# A minibinder against the bacterial ferric uptake regulation protein

The binder covered a mostly helical surface of the ferric uptake regulation protein, along with adjoining strands and loops. This patch mixed positively charged arginines with tyrosines, a valine and an aspartate.

Target sequence: MCDRCDYEHLLNRAGLDVTDNRVRVLEVVGNNNYPLSAGDIYQTLERTCSINRVTVYRILDLLVSRGLVDRISTGGRAFYYGMAPNENHRPHPHFYCKRCGQMDCLTPESLNVNSDTLRKTFPGRIDKVEIRVDGLCKNCMK

Starting binder, 67 residues: QQLQQLLQQFGSEDEIYEYMLGLSIAEFEKFAARMKKALAGSKDKKFKEDFALMKDYVRIKKERAAQ

Predicted structure:
């Protein structure tokens, strides 16, 4: 299955019209092995097409609102963007380096969090559980 | 110097824009005015253009959230 067809189907299932810019943003986010800042996404796209920063932010807002992309907190002022869970992308923890700001995806098996008890005892609706591990990456430990 | 001092608290342009998104409308307008003044002497055309567009985007988003 080609990458472009996969992203078009994700957009369609979310009730969104397929546009070149929406596919391009999804491709950048989805083809990376780690979350990216909005600036990183913009700089990557700017190399290959005419797009402005506002358009990237508007598309990211849309994709987050429709559950296709996760907006991942660093605990500070910056946010990173990664693919939301789907049939080809399981929920997983993220690591954040507090010194350089690098964010990595951790495997789902690396940290076990049992939310079943919370769902049984908490009277509200839980839409998402997000796990962030803060520390120093191997490069910043030197 | 005034622009550099203002930007010291931000590690990237994205941090500036996320900071603006988190402000009250009144605080946002004050910050935007400070940035406009500080940017007036800047030679960085791309940053000035991006900031102007992002400022308008943030303003519209805050106005819609207030509805």
């Amino acid at each position: 299955m080609c990458d472009r067809c996969d992203y078009e189907h994700l957009l369609n299932r979310a009730g969104l019209d397929v546009t070149d810019n929406r596919v391009r943003v999804l491709e950048v986010v989805g083809n990376n092995n780690y979350p990216l800042s909005a600036g990183d996404i913009y700089q990557t796209l700017e190399r290959t097409c005419s797009i402005n920063r506002v358009t990237v932010y508007r598309i990211l807002d849309l994709l987050v609102s429709r559950g296709l992309v996760d907006r991942i907190s660093t605990g500070g002022r910056a946010f990173y963007y990664g693919m939301a869970p789907n049939e080809n992308h399981r929920p997983h923890p993220h690591f954040y380096c507090k010194r350089c700001g690098q964010m990595d995806c951790l495997t789902p098996e690396s940290l076990n969090v049992n939310s079943d008890t919370l769902r049984k005892t908490f009277p509200g609706r839980i839409d998402k559980v997000e796990i962030r591990v803060d520390g120093l990456c191997k490069n910043c430990m030197k | 110097q005034q622009l550099q001092q203002l930007l010291q608290q931000f590690g990237s342009e994205d941090e500036i824009y996320e900071y603006m998104l988190g402000l009250s409308i009144a605080e946002f307008e004050k910050f935007a005015a400070r940035m406009k003044k500080a940017l007036a002497g800047s030679k960085d055309k791309k940053f000035k253009e991006d900031f102007a567009l992002m400022k308008d985007y943030v303003r519209i988003k805050k106005e819609r959230a207030a509805q």

At the start, binder helices 2 and 4 made most of the contacts. Their Glu13, Asp14 and Asp50 formed salt bridges with target Arg53, while binder Tyr17, Met54 and Tyr57 rested against the target's own Tyr57. All structures were computer-generated, and every effect on binding was predicted from them rather than measured.

## Helix 4 and the surface around target Asp61

The mutant combining tyrosine 57 to isoleucine with lysine 61 to glycine was predicted to be a weaker binder than the starting design. In helix 4, binder Tyr57 had lain against target Val54, Tyr57 and Arg58 and hydrogen-bonded to target Asp61, with which Lys61 formed a salt bridge. The mutant could not be placed reliably. Neither new residue could replace those polar links, and glycine may also have loosened the helix.

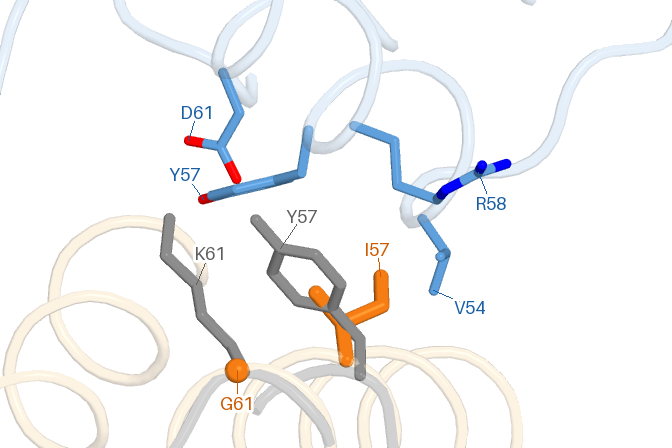
Tyrosine 57 to isoleucine and lysine 61 to glycine, laid onto the earlier pose, with old side chains gray, new ones orange, and target Val54, Tyr57, Arg58 and Asp61 blue. In every panel, a dashed line is a polar contact in that particular model; the text counts only contacts that most of the models share.

Valine 58 to leucine, also in helix 4, was a computed improvement on the starting design and became the current lead. Neither side chain touched the target consistently. Binder Tyr17 lost contact with target Tyr57, and binder Lys61 came near the like-charged target Arg71, so the contacts did not explain the gain.

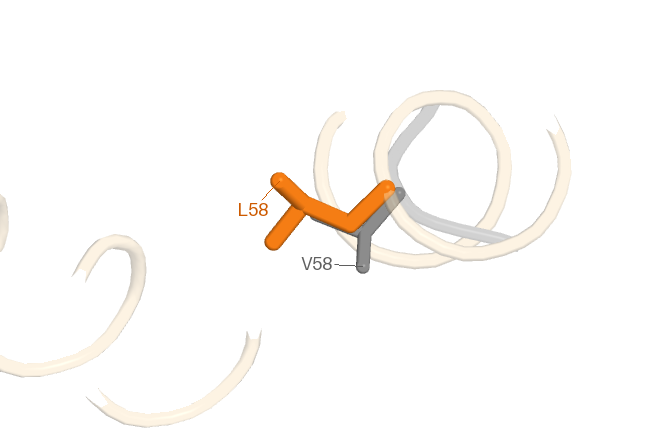
Valine 58 to leucine, with no target residue near enough to draw.

With leucine 21 to tyrosine, predicted affinity rose greatly over the current lead. Leu21, in helix 2, had only grazed target Arg71. The tyrosine settled against target Tyr57 and Asp61 and hydrogen-bonded to the aspartate, apparently reaching a partner that leucine could not use. Among other shifts, binder Glu18 gained a hydrogen bond to the backbone of target Phe79. Tyr21 was carried forward with Leu58.

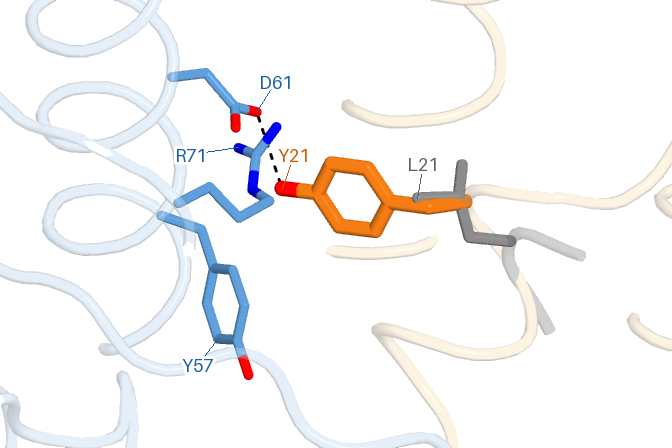
Leucine 21 to tyrosine, beside target Tyr57, Asp61 and Arg71.

The tyrosine 21 to phenylalanine mutant lost much of its predicted affinity. Only the hydroxyl had been removed, yet both the bond to target Asp61 and the ring's steady packing disappeared. This suggested that the hydrogen bond held the ring in place.

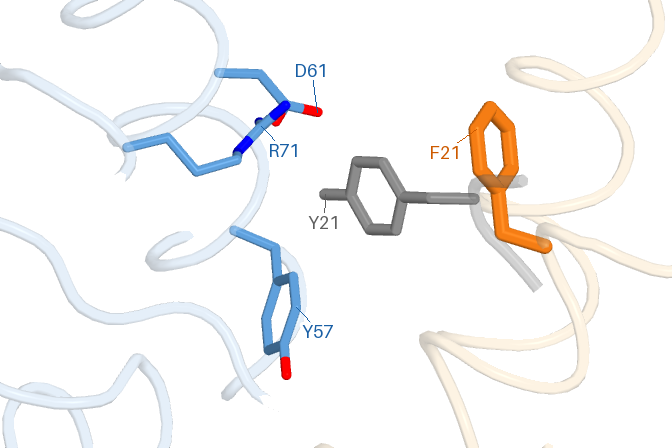
Tyrosine 21 to phenylalanine, with target Tyr57, Asp61 and Arg71.

## The face over target Arg53 and Tyr57

Aspartate 14 to isoleucine, made with methionine 54 to phenylalanine, sharply weakened modelled affinity. Asp14 in helix 2 had paired with target Arg53 and hydrogen-bonded to target Tyr57, while Met54 in helix 4 had covered target Val54 and Tyr57. No dependable complex emerged. The missing charge, the rigid ring replacing a flexible chain, or both could have been responsible.

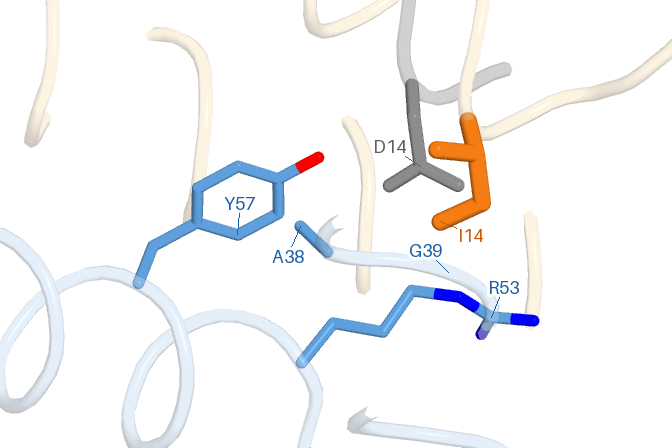
Aspartate 14 to isoleucine, near target Ala38, Gly39, Arg53 and Tyr57.

The mutant with aspartate 14 to glutamate and tyrosine 57 to phenylalanine was predicted to bind far more weakly than the current lead. Glu14 kept the salt bridge to target Arg53 and touched Gly39, but lacked the bond to target Tyr57. Binder Phe57 still packed but could not hydrogen-bond to target Asp61, and binder Tyr21 lost its hold there too. A salt bridge from binder Lys61 to that aspartate apparently did not compensate.

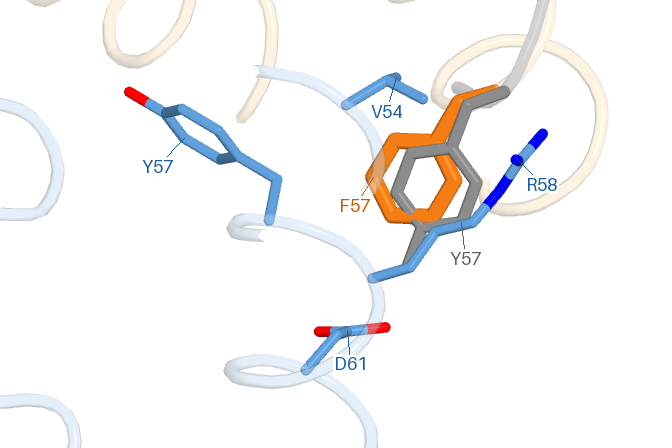
Binder tyrosine 57 to phenylalanine, with target Val54, Tyr57, Arg58 and Asp61.

Glutamate 18 to valine with methionine 54 to histidine was a large computed regression. Glu18 had stretched from helix 2 to target Tyr57, Ala78 and Phe79, and the mutant's placement was uncertain. Valine's side chain could not bond to the target backbone, and histidine was a more polar cover for target Val54 and Tyr57, but the two effects were not separated.

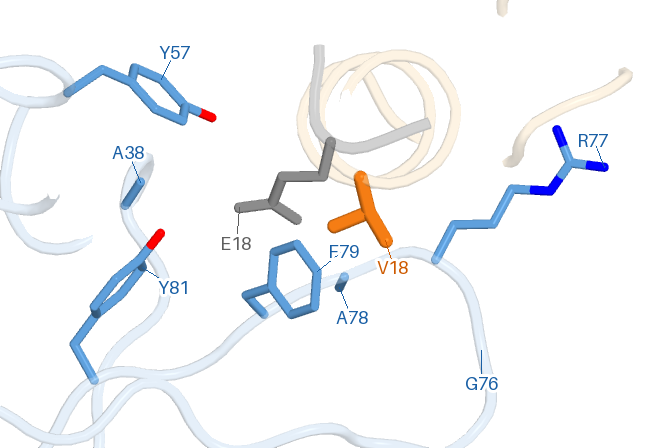
Glutamate 18 to valine, laid onto the earlier pose near target Tyr57, Arg77, Ala78 and Phe79.

## Helix 3 and neighbouring helix 2

With isoleucine 25 to leucine, predicted affinity was neither clearly raised nor lowered. Neither residue made lasting target contact from helix 3, although binder Lys61 gained a salt bridge to target Asp61. The current lead kept Ile25.

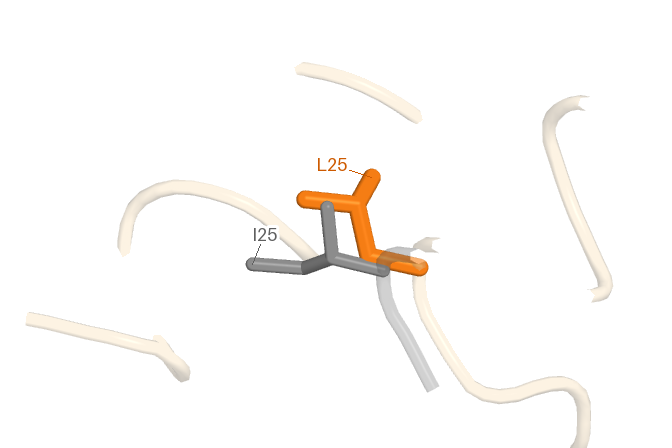
Isoleucine 25 to leucine, with no target residue in drawing range.

The mutant pairing tyrosine 21 to leucine with lysine 30 to arginine lost a great deal of predicted affinity. Position 30, in helix 3, had no steady target contact before or after. Leu21 gave up the packing against target Tyr57 and the bond to Asp61, making it the likelier cause given the earlier results there.

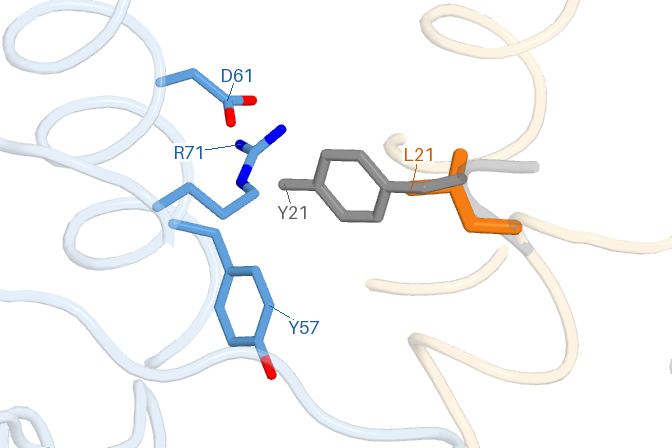
Tyrosine 21 to leucine, with target Tyr57, Asp61 and Arg71.

## Helix 4 beside target Arg53 and Val54

Aspartate 50 to alanine greatly weakened computed affinity. Asp50 had formed a salt bridge with target Arg53, and without it the binder found no convincing position. Binder Glu13 and Asp14, which served the same arginine, seemed insufficient by themselves.

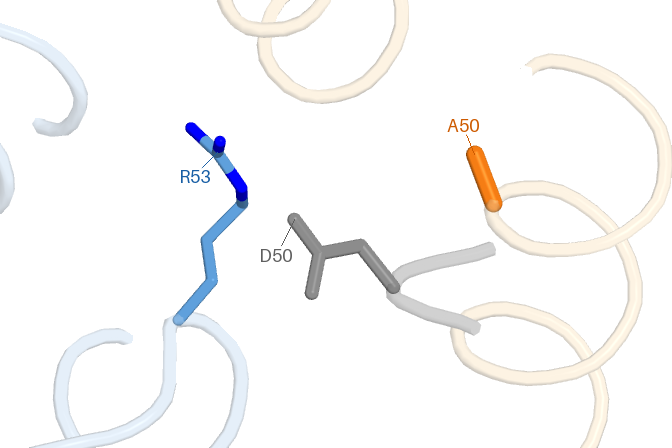
Aspartate 50 to alanine, beside target Arg53.

The methionine 54 to arginine mutant was predicted to be a much weaker binder than the current lead. Its binding arrangement was unresolved. A positive charge probably suited neither methionine's nonpolar seat on target Val54 and Tyr57 nor the target arginines nearby.

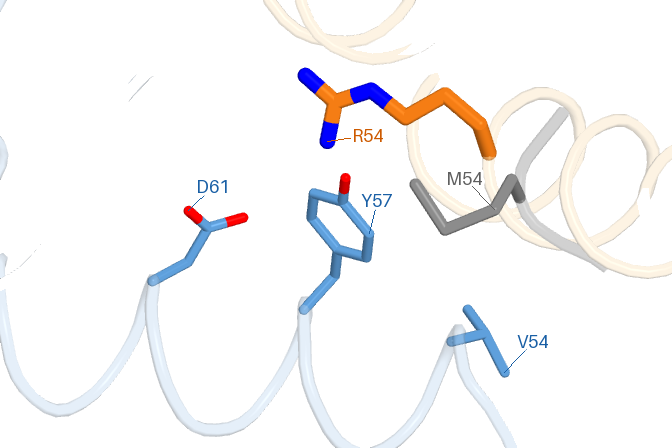
Methionine 54 to arginine, laid onto the earlier pose with target Val54, Tyr57 and Asp61.

Leucine 53 to asparagine brought essentially no computed change and was not kept. Both side chains leaned on target Val54, so this contact did not appear to require a hydrophobic residue.

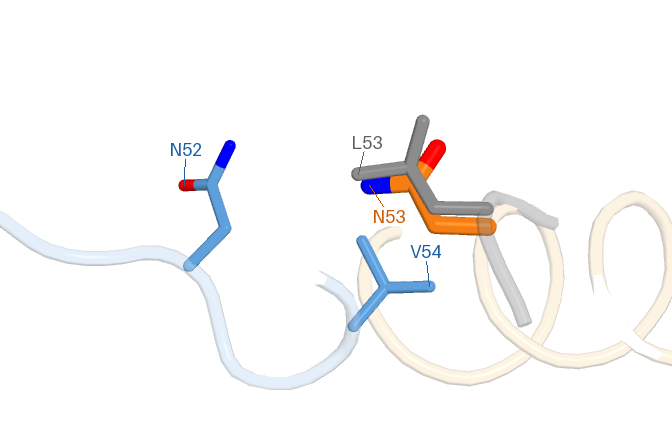
Leucine 53 to asparagine, near target Asn52 and Val54.

## Helix 2 and its surroundings

With tyrosine 17 to phenylalanine and phenylalanine 47 to leucine, predicted affinity was raised, and both substitutions entered the current lead. Phe17 stayed against target Arg53 but no longer touched target Tyr57, while position 47 in helix 4 had no regular target contact in either form. Binder Asp14 traded its hydrogen bond with target Tyr57 for one with Gln43, and binder Glu18 traded the target Phe79 backbone for Ser37. Helix 2 may have reseated, though this mutant alone could not show which substitution helped.

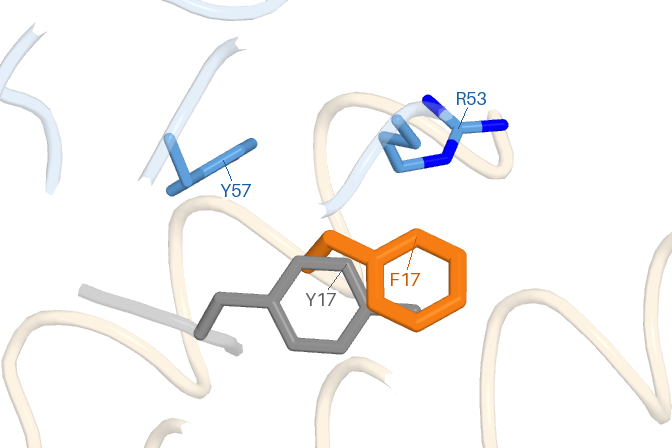
Tyrosine 17 to phenylalanine, with target Arg53 and Tyr57.

The mutant carrying tyrosine 21 to tryptophan and leucine 53 to glutamine suffered a large loss of modelled affinity. In the current lead, Tyr21 contacted target Tyr57, Asp61, Arg71 and Phe79, hydrogen-bonding to both charged residues. Tryptophan kept only the packing against target Tyr57 and Asp61. Gln53 still touched target Val54, so position 21 was the more plausible source of the loss.

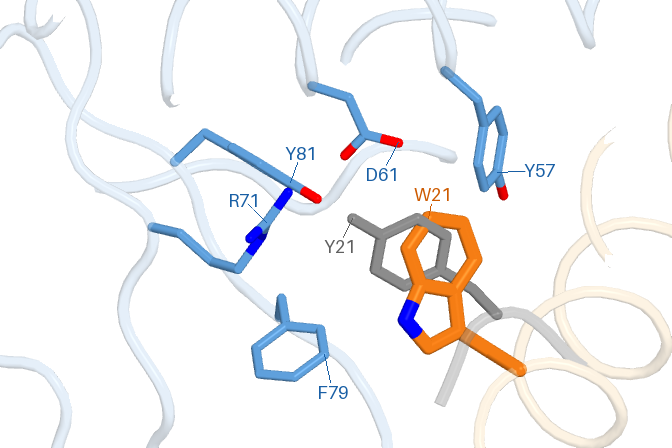
Tyrosine 21 to tryptophan, among target Tyr57, Asp61, Arg71, Phe79 and Tyr81.

Phenylalanine 17 to leucine severely weakened predicted affinity. The ring had rested on target Arg53, and the mutant gave no trustworthy pose. An aromatic face can attract arginine's flat, charged group, an interaction that leucine presumably could not replace.

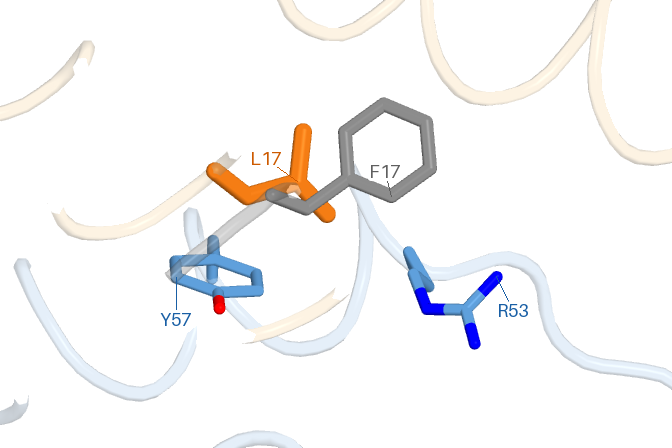
Phenylalanine 17 to leucine, beside target Arg53 and Tyr57.

The glutamate 13 to glutamine mutant was expected to bind far less tightly than the current lead. Gln13 still touched target Arg53, but the salt bridge was gone, and binder Glu18 lost hydrogen bonds to target Ser37 and Tyr57. Because the side chains were nearly the same size, charge was the likely explanation.

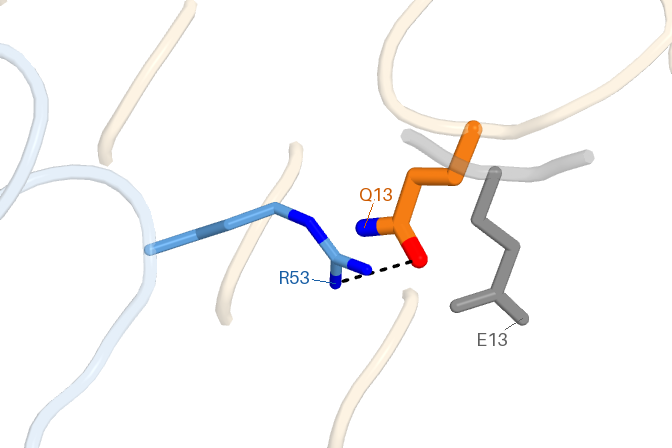
Glutamate 13 to glutamine, next to target Arg53.

Phenylalanine 10 to glutamate with aspartate 14 to histidine was a steep computed regression. Asp14 had contacted target Gly39, hydrogen-bonded to Gln43 and paired with Arg53, whereas Phe10 in helix 1 had no stable target contact in the current lead. The mutant could not be positioned with confidence. Losing the charge at position 14 was one possible cause, and disturbing the binder's fold at position 10 was another.

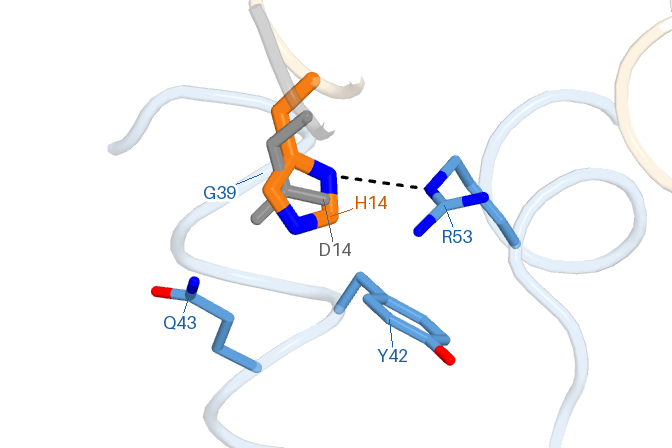
Aspartate 14 to histidine, with target Gly39, Tyr42, Gln43 and Arg53.

The tyrosine 19 to histidine mutant lost much of its predicted affinity and yielded no reliable complex. Tyr19, in helix 2, had only brushed target Arg77, so its contacts did not account for so large an effect.

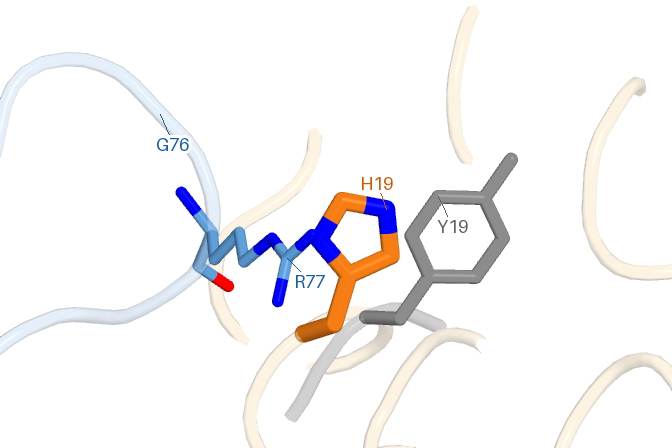
Tyrosine 19 to histidine, near target Gly76 and Arg77.

Phenylalanine 17 to tyrosine, with Leu47 retained, greatly weakened computed affinity. The tyrosine again touched target Tyr57 as well as Arg53, while binder Asp14 and Glu18 lost their respective bonds to target Gln43 and Ser37. This reversal isolated position 17: alongside Leu47, phenylalanine was preferred, perhaps because the hydroxyl shifted how helix 2 sat.

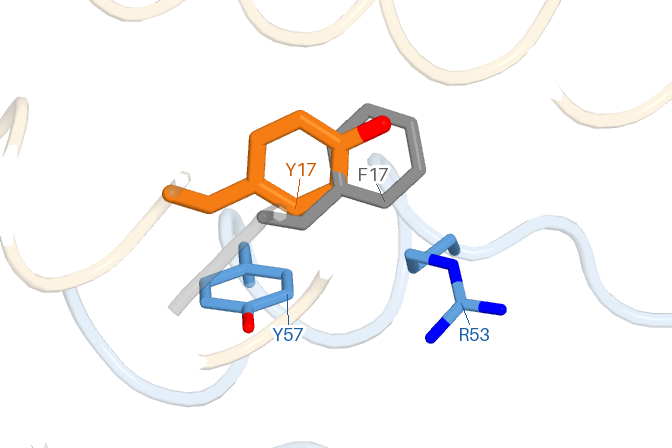
Phenylalanine 17 to tyrosine, with target Arg53 and Tyr57.

## The interface as a whole

The best design carried tyrosine 17 to phenylalanine, leucine 21 to tyrosine, phenylalanine 47 to leucine and valine 58 to leucine. It was predicted to bind far better than the start, with a confidently modelled interface.

Final binder: QQLQQLLQQFGSEDEIFEYMYGLSIAEFEKFAARMKKALAGSKDKKLKEDFALMKDYLRIKKERAAQ

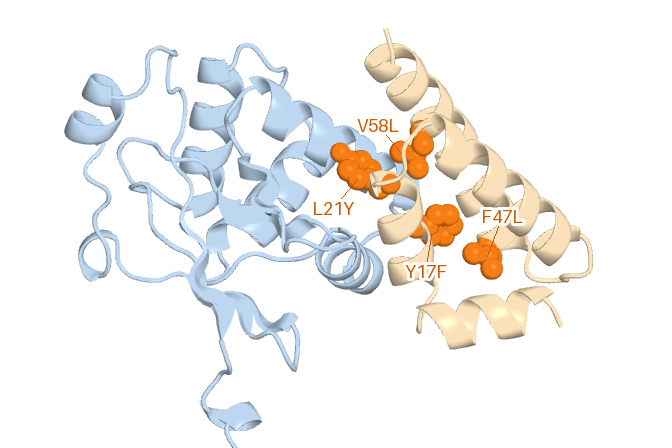
The final complex, with the target pale blue, the binder pale orange and the side chains that differ from the start as orange spheres.

The predictions favored surrounding target Arg53 with acidic side chains at binder positions 13, 14 and 50, plus phenylalanine at 17. At target Asp61 they favored tyrosines at binder positions 21 and 57, able both to pack and to hydrogen-bond. Flexible, nonpolar Met54 suited target Val54 and Tyr57, and Glu18 reached target Ser37 and the Gly39 backbone. The evidence for positions 14, 18 and 57 was less direct, coming only from paired substitutions.

Binder positions 25 and 53 each tolerated a substitution, while leucine at 58 and tyrosine at 19 were preferred for reasons the contacts did not reveal. The predictions argued against neutralizing the acids around target Arg53, placing arginine at binder position 54, using leucine or tyrosine at 17, or giving up the tyrosine hydroxyl at 21.